A lone tryptophan marks one end of the site studied on the target, a bacterial DUF1858 domain-containing protein. It closes a stretch of loop that, together with neighbouring helices, formed the surface offered to a 123-residue nanobody. All structures and outcomes described here came from computational models, and none was checked by experiment.

Target sequence: MISKDIEIEELVRTYPFSVKYLMEHGIRCIACGEPIWGTLEEAAKEKGFNAIAIDQFVSEMNQISQEEQKRKANESTHIQTDTLKL

Starting nanobody: QVQLQESGGGLVQAGGSLRLSCTTSGLSDSILFLSWFRQAPGEEREFVGAIFIAVDFTDYADSVKGRFTISRDNAKNTFYLQMNSLKTEDTAVYYCAAYDFSSGKKRRGYYYWGQGTQVTVSS

The two are predicted to dock like this:
């Protein structure tokens, strides 16, 4: 589960979709070939986002994470069914 | 163990194009992204661009944005740097690299490096 105090490097490692999400909101997650130091909250505050926006980012990313987990479960079931047809 | 090998370097005229390849082996689940760097004589190593492993996303240095493109062929364990509209200032040794993040700890990751391939852009 994503919290606002998660380190950026841990966030992008554990939740790969967060790379595109952060960059689309103007929050860099990589600079000069390395992940940015600090937490999600620190990076967002540096870009001028307030606490309400940061809480919304966390909520939206957690929703995306849950949707990806549901999709992965469905793909595993679908793959197994296709194998049995043969 | 992680191994990276560059190929495709050479001499090309300004305005020309060149594609570099990096063949990878031994990539672990802790590899976050694959990168290209370059180094000209007497200069510091410069980031060129990166491609993420788990998401289809690329990032580029401003100096090459719009001219260079990174792509992967997972079936061949290879990623590429397509260089277009080459300039004499693009002359450098180009390195591919893999960024490894040690799992479960708040520590900086580290790069595995290839041996480099020379690119020379003549006027």
């Amino acid at each position: 589960m994503i919290s606002k105090d998660i380190e950026i490097e841990e966030l992008v490692r554990t939740y790969p979709f967060s790379v595109k999400y952060l960059m689309e909101h103007g929050i860099r997650c990589i600079a000069c070939g390395e992940p940015i130091w600090g937490t999600l909250e620190e990076a967002a505050k540096e870009k001028g986002f307030n606490a309400i926006a940061i809480d919304q980012f966390v909520s939206e990313m957690n929703q995306i994470s849950q949707e990806e987990q549901k999709r992965k479960a469905n793909e595993s079931t679908h793959i197994q069914t296709d194998t049995l047809k043969l | 163990q992680v191994q990276l090998q560059e190929s495709g370097g050479g001499l090309v005229q300004a305005g020309g194009s060149l594609r570099l390849s990096c063949t990878t082996s031994g990539l672990s689940d802790s590899i976050l992204f694959l990168s290209w760097f370059r180094q000209a004589p007497g200069e510091e190593r410069e980031f060129v661009g990166a491609i993420f492993i788990a998401v289809d996303f690329t990032d580029y240095a401003d100096s090459v944005k719009g001219r260079f493109t990174i792509s992967r062929d997972n079936a061949k364990n290879t990623f590429y740097l397509q260089m277009n509209s080459l300039k004499t200032e693009d002359t450098a040794v180009y390195y591919c690299a893999a960024y490894d993040f040690s799992s479960g700890k708040k520590r900086r990751g580290y790069y595995y490096w290839g041996q480099g391939t020379q690119v020379t852009v003549s006027s």

Residues are numbered sequentially along each chain, not by an antibody scheme. The target's helices presented nonpolar Val12, Pro16, Phe17, Val19 and Met23 among charged Glu9, Arg13 and Lys20. Its loop comprised Ile30, Ala31, Cys32, Gly33, Glu34, Pro35, Ile36 and Trp37. The nanobody's CDR2 lay mainly against Pro16, Val19, Met23 and Ile30, while CDR1 and CDR3 reached the Glu9 and Arg13 side and the loop. Every swap was made in the nanobody, and each mutant was built on and compared with the template, the best design up to that point.

The swap F52Y, in CDR2, lowered predicted affinity. Phe52 had packed against the target's Val19 and Ile30, and tyrosine kept both contacts, so the loss was not explained by a missing partner. The added hydroxyl may have been poorly accommodated against these nonpolar side chains.

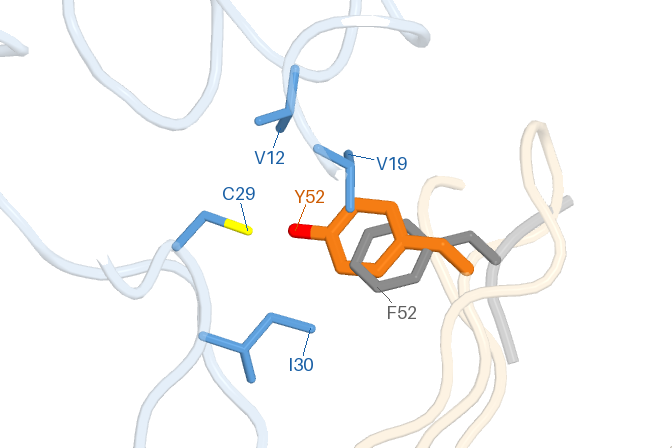
F52Y beside target Val12, Val19, Cys29 and Ile30, with the old side chain in gray, the new one in orange and target residues in blue. The close-ups each come from a single predicted structure, whose polar contacts are dashed; the text goes by what most predictions agree on, which may be fewer bonds.

A mutant combining A54V in CDR2 with Y99E in CDR3 scored far below the template. Ala54 had rested on the target's Pro16, while Tyr99 had hydrogen-bonded to Glu9 and packed on Pro35. The mutant could not be placed reliably on the target. A carboxylate near the acidic Glu9 and Glu34 was a plausible cause, although the bulkier valine may have contributed.

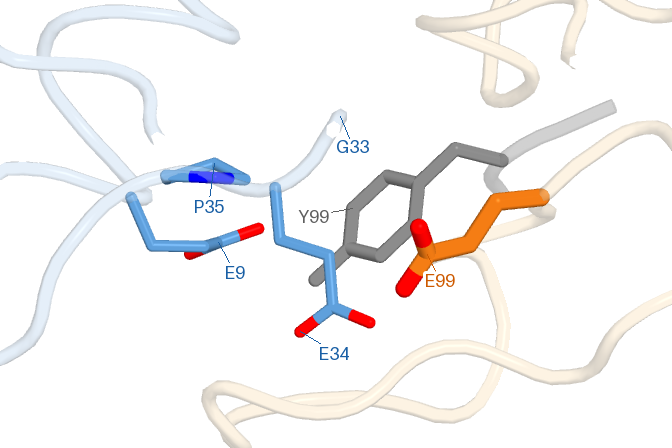
Y99E with target Glu9, Gly33, Glu34 and Pro35.

With Y111Q, in CDR3, the modelled interaction was essentially unchanged. Tyr111 had lain against the target's Gly33 and hydrogen-bonded to its backbone, whereas glutamine made no consistent contact. The neighbouring Tyr110 took over both roles and Tyr99 gained packing on Glu34, which probably made up the difference. The template was retained.

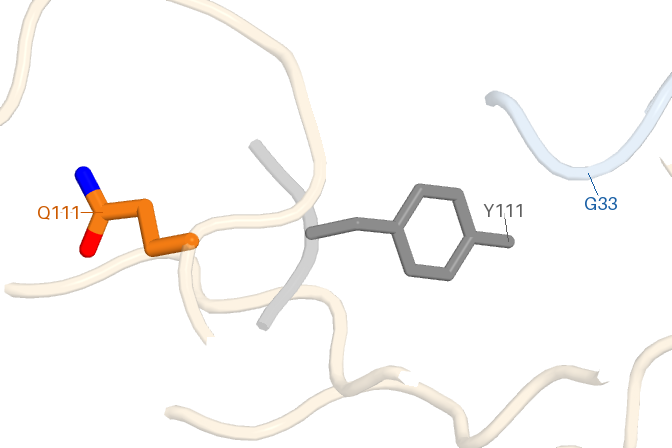
Y111Q and target Gly33.

The CDR3 pair R107K and R108Y scored level with the template and was not adopted. Position 107 went from grazing the target's Glu9 to having no regular partner. Tyr108 still packed on Trp37, as arginine had, but could not form the salt bridge to Glu34. That ion pair therefore appeared to add little net benefit.

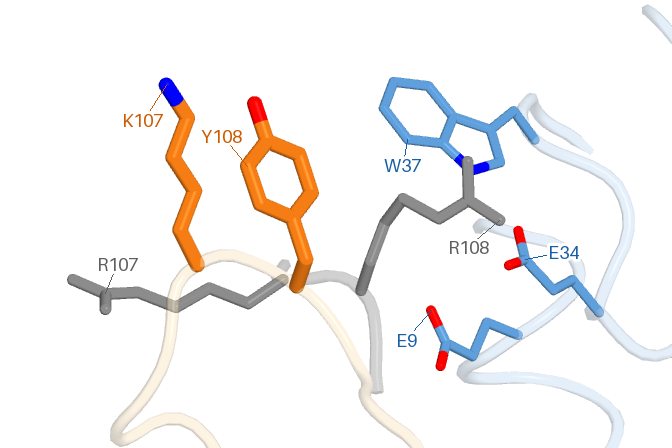
R108Y and R107K with target Glu9, Glu34 and Trp37.

F52S was predicted to bind much more weakly. The packing of Phe52 on the target's Val19 and Ile30 gave way to a complex with no dependable arrangement. Serine is small and polar, and it presumably left this hydrophobic patch uncovered.

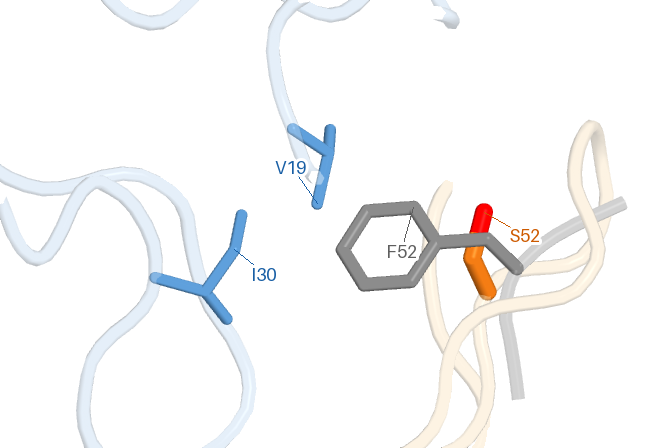
F52S next to target Val19 and Ile30.

R107K on its own made no appreciable difference to predicted affinity. Lysine, like arginine, only brushed the target's Glu9, while the nanobody's Arg108 switched its salt bridge from Glu34 to Glu9. The charge-preserving swap was not kept, and its neutrality suggested that R108Y had also been roughly neutral in the earlier pair.

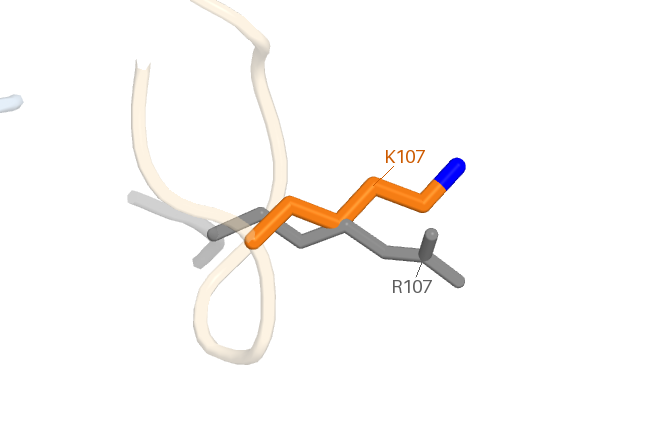
R107K, with no target residue near enough to be drawn.

Combining F57S in CDR2 with S103L in CDR3 left the modelled interaction about as strong as before, and the template stood. Phe57 had covered the target's Val19 and Met23, but serine reached only Val19. Position 103 stayed clear of the target with either side chain. Framework Phe47 gained packing on Ile30, perhaps offsetting the loss of Met23, of the hydrogen bond from Tyr99 to Glu9 and of the salt bridge from Arg108 to Glu34.

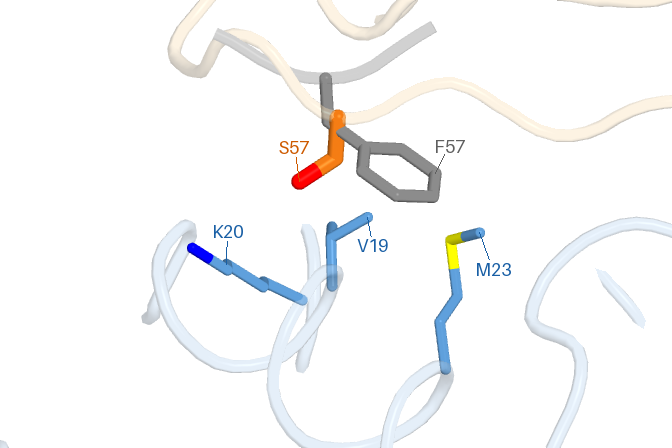
F57S with target Val19, Lys20 and Met23.

The single swap Y99D sharply reduced predicted affinity. Tyr99 had supplied a hydrogen bond to the target's Glu9 and a ring against Pro35, and with aspartate the model found no convincing binding mode. As with Y99E, the likely reasons were the missing ring and a negative charge placed close to Glu9 and Glu34.

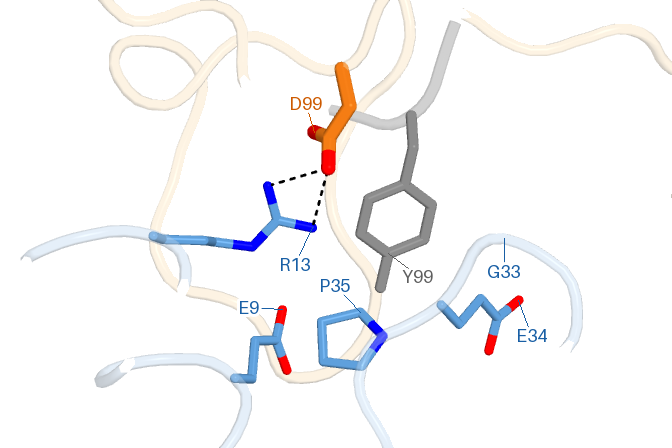
Y99D among target Glu9, Arg13, Gly33, Glu34 and Pro35.

The CDR2 double mutant A50K and F52K scored far below the template. Ala50 had made no lasting contact, Phe52 had packed on the target's Val19 and Ile30, and the mutant's position on the target was uncertain. Charged lysines seemed ill suited to this nonpolar patch, though their separate effects were not resolved.

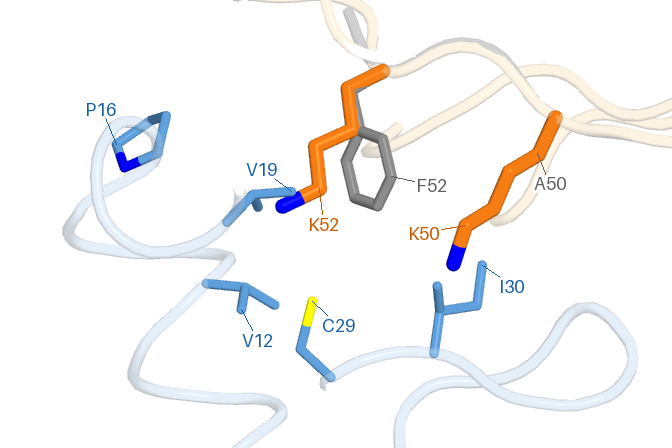
F52K and A50K laid onto the earlier design's pose, with target Val12, Pro16, Val19, Cys29 and Ile30.

L32G, in CDR1, made the modelled interaction much stronger, and this mutant became the template. Leu32 had packed against the target's Arg13, whereas glycine made no steady contact. The gains lay in CDR3: Phe101 added packing on Val12, and Arg108 formed a salt bridge to Glu9 and a hydrogen bond to the Ile36 backbone. The nanobody's Phe33 lost its contact with the target's Gly33. Removing the leucine, or making the backbone more flexible, may have let the neighbouring loops settle more favourably.

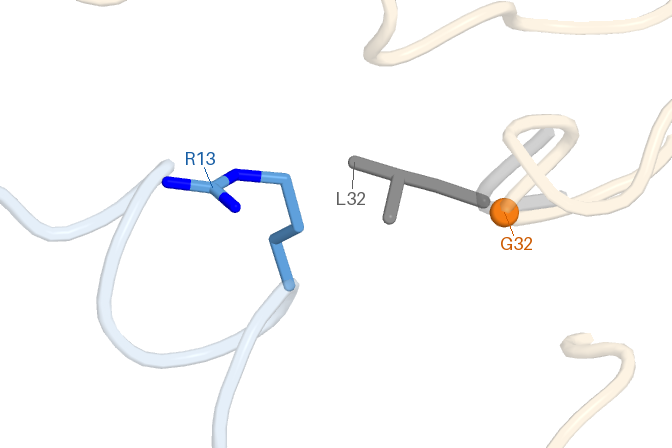
L32G and target Arg13.

Predicted affinity was lower when F57Y and F101M were introduced together. Phe57 had contacted the target's Val19, Lys20 and Met23, while tyrosine touched Met23 and Ile30. In CDR3, Phe101 had spanned Glu9, Val12 and Arg13, of which methionine retained only Arg13. The nanobody's Phe33 and Phe52 gained packing, but Val55 left Val19, and hydrogen bonds from Asp56 to Lys20 and from Tyr111 to Gly33 disappeared. Either swap could have caused the decline.

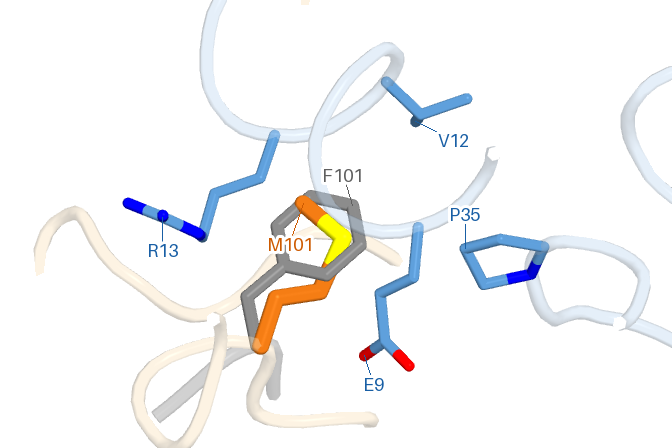
F101M with target Glu9, Val12, Arg13 and Pro35.

The mutant carrying F52L and Y111R was predicted to bind more tightly and replaced the template, with Gly32 retained. The nanobody shifted on the target, and Leu52 packed on Val12 and Val19 where phenylalanine had touched Val19 and Ile30. Arg111 gave up the tyrosine's contacts with Gly33. Phe57 moved onto Ile30 and Phe33 onto the target's Gly33 and Glu34, while contacts of Val55, Asp56 and Tyr99 with the helices were trimmed. Leucine preserved the nonpolar character that tyrosine, serine and lysine had compromised, but the gain could not be assigned to either swap alone.

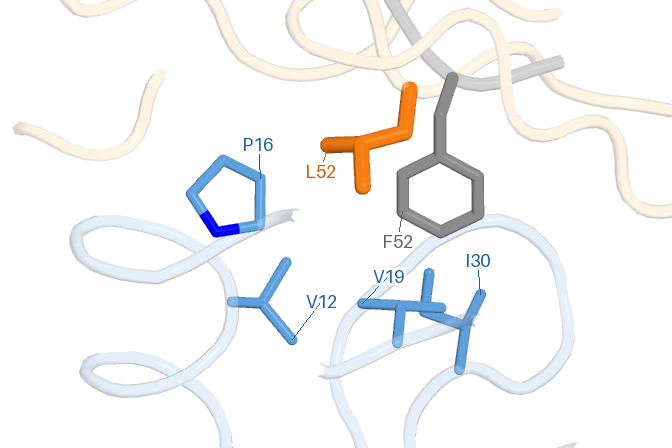
F52L with target Val12, Pro16, Val19 and Ile30.

F101N weakened the modelled interaction considerably. Of the phenylalanine's target partners, Glu9, Val12 and Arg13, asparagine kept only the last. Leu52 also lost Val12, Phe33 lost Glu34, and Tyr99 no longer hydrogen-bonded to Glu9, although Arg108 formed a salt bridge there. A short polar amide apparently could not replace a ring that covered this helix and may have supported its neighbours.

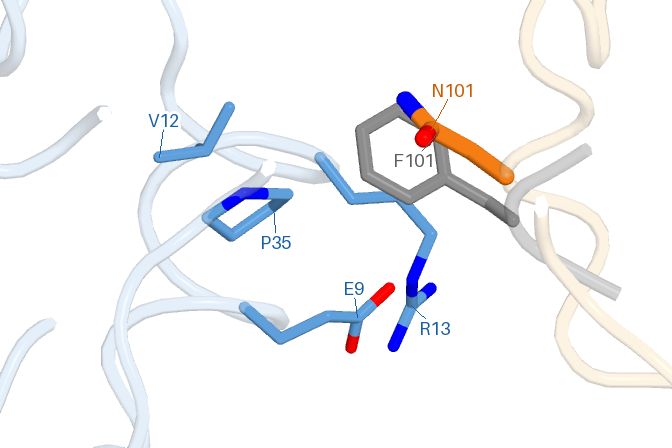
F101N beside target Glu9, Val12, Arg13 and Pro35.

A50F paired with Y110F scored below the template. Ala50 had by now come to rest on the target's Gly33, and the larger phenylalanine packed on Ile30 instead. Tyr110 had packed on Gly33 and hydrogen-bonded to its backbone, but Phe110, lacking the hydroxyl, made no stable contact. In the shifted complex Arg108 gained Pro35 and Trp37, while Phe57 left Ile30 and CDR3 Lys105 lost its bonds to Glu9 and Glu34. Crowding at position 50 and the missing hydroxyl were both plausible causes.

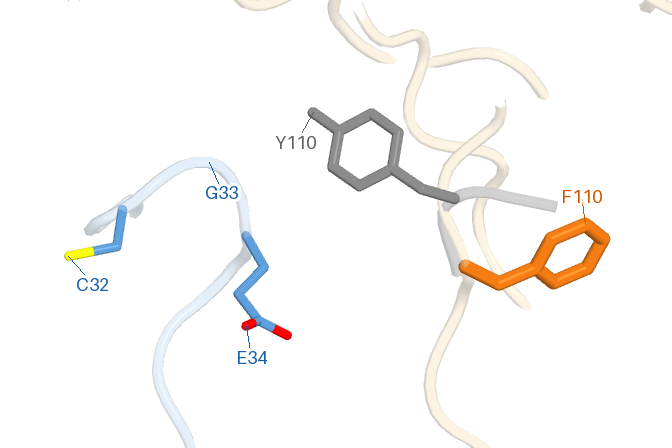
Y110F with target Cys32, Gly33 and Glu34.

F101M, this time alone, was predicted to bind more weakly. Methionine reached the same target residues as phenylalanine, namely Glu9, Val12 and Arg13. However, Lys105 lost its polar links to Glu9, Glu34 and Pro35, while Arg108 engaged Glu9 and Val55 touched Lys20. A flexible chain may have braced CDR3 less well than a rigid ring, consistent with the larger drop for asparagine.

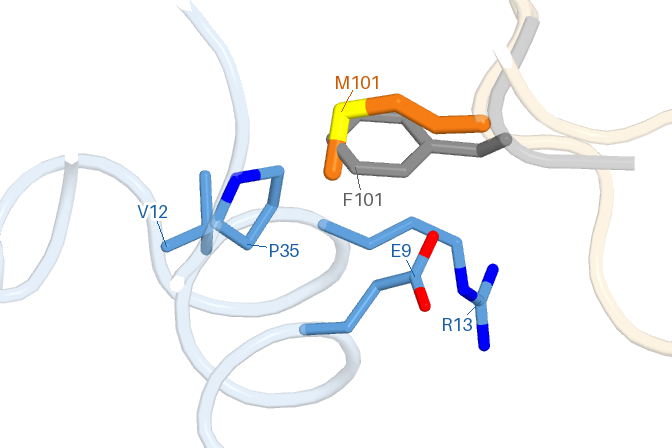
F101M against target Glu9, Val12, Arg13 and Pro35.

The modelled interaction became weaker with D59F and Y99R. In CDR2, Phe59 added the target's Val19 to the Ile30 contact made by aspartate. Arg99 formed salt bridges with Glu9 and Glu34 in place of the tyrosine's hydrogen bond and its packing on Glu34 and Pro35. The nanobody moved, gaining polar contacts through Ser102 and Arg107 but losing contacts made by Phe33, Phe57 and Lys105. Complementary charge may not have compensated for the tyrosine ring, although D59F could also have been responsible.

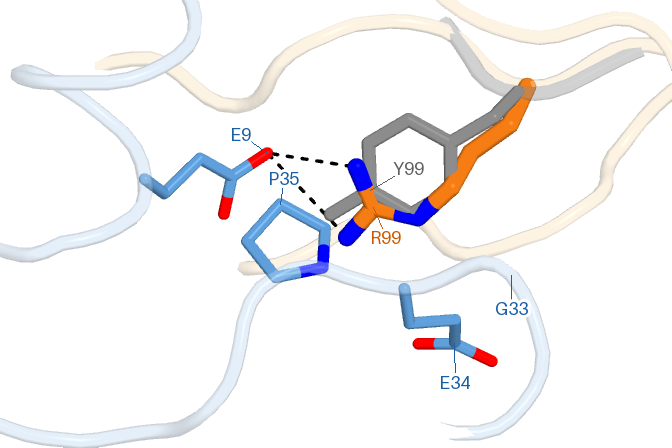
Y99R with target Glu9, Gly33, Glu34 and Pro35.

A54V together with D59Q gave a much lower predicted affinity. Valine stayed on the target's Pro16, as alanine had. Gln59 kept the packing on Ile30, added Ala31, and hydrogen-bonded to the backbone of Ile30, Cys32 and Gly33. Meanwhile Phe33 lost Glu34, and Lys105 lost its bonds to Glu9 and Glu34. The contacts at the swapped positions did not explain so large a drop. Both mutants containing A54V fared badly, but it was never tested alone.

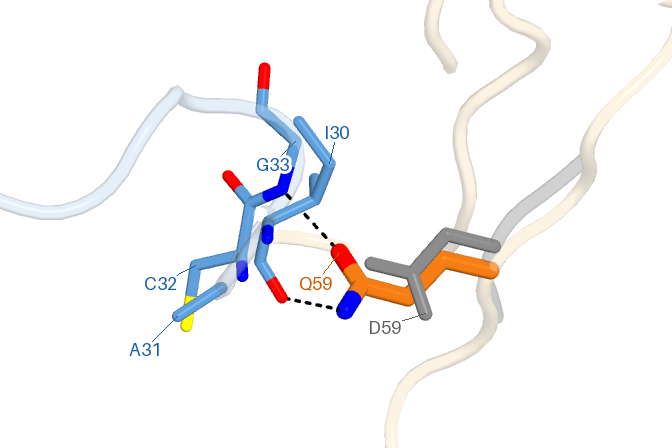
D59Q along target Ile30, Ala31, Cys32 and Gly33.

The CDR1 swaps F33R and S35N produced a mutant that scored far below the template. Phe33 had packed broadly across the target's Val12, Ile30, Gly33, Glu34 and Pro35, whereas Ser35 had only skimmed Gly33. No credible complex was obtained. Putting a charge in place of this central ring was the likelier cause, though the swaps were not separated.

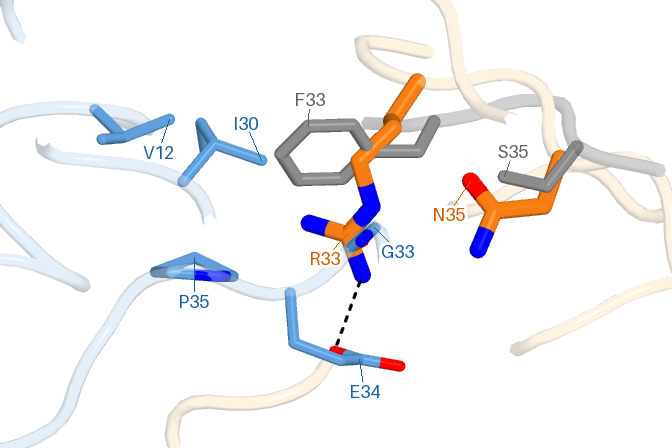
F33R and S35N with target Val12, Ile30, Gly33, Glu34 and Pro35.

The best design overall carried L32G, F52L and Y111R. It scored far above the starting nanobody, and its interface was predicted with confidence.

Final nanobody: QVQLQESGGGLVQAGGSLRLSCTTSGLSDSIGFLSWFRQAPGEEREFVGAILIAVDFTDYADSVKGRFTISRDNAKNTFYLQMNSLKTEDTAVYYCAAYDFSSGKKRRGYRYWGQGTQVTVSS

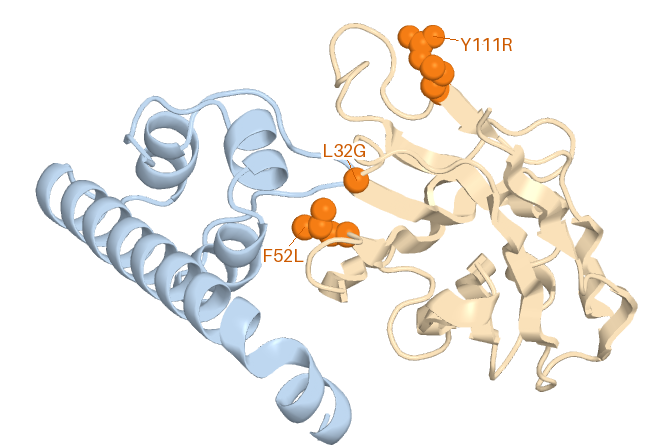
The whole final complex, with the target in pale blue, the nanobody in pale orange and the side chains that differ from the start as orange spheres.

Taken together, the predictions favoured a nonpolar centre with polar contacts toward the target's acidic residues and loop backbone. The nanobody's Phe33 spanned Val12 and the loop, with Phe47 and a small Ala50 beside Gly33. Position 52 was best served by a purely hydrophobic side chain, finally leucine against Val12 and Val19. Position 101 favoured phenylalanine over Glu9, Val12 and Arg13, and position 99 a tyrosine that both hydrogen-bonded to Glu9 and packed on Pro35. Glycine was clearly preferred to leucine at position 32. Lys105 linked Glu9 and Glu34 to the tryptophan end of the loop, and Tyr110 bonded to the Gly33 backbone, though neither was varied alone. Positions 103, 107, 108 and 111 appeared more tolerant, as did position 57 toward serine.

The models disfavoured acidic residues at position 99, polar or charged residues at 52, and methionine or asparagine at 101. Paired swaps also argued, less conclusively, against charge at 33 and bulk at 50 or 54. Extra salt bridges or hydrogen bonds did not by themselves raise predicted affinity, particularly when existing packing and the contacts of Lys105 were disturbed.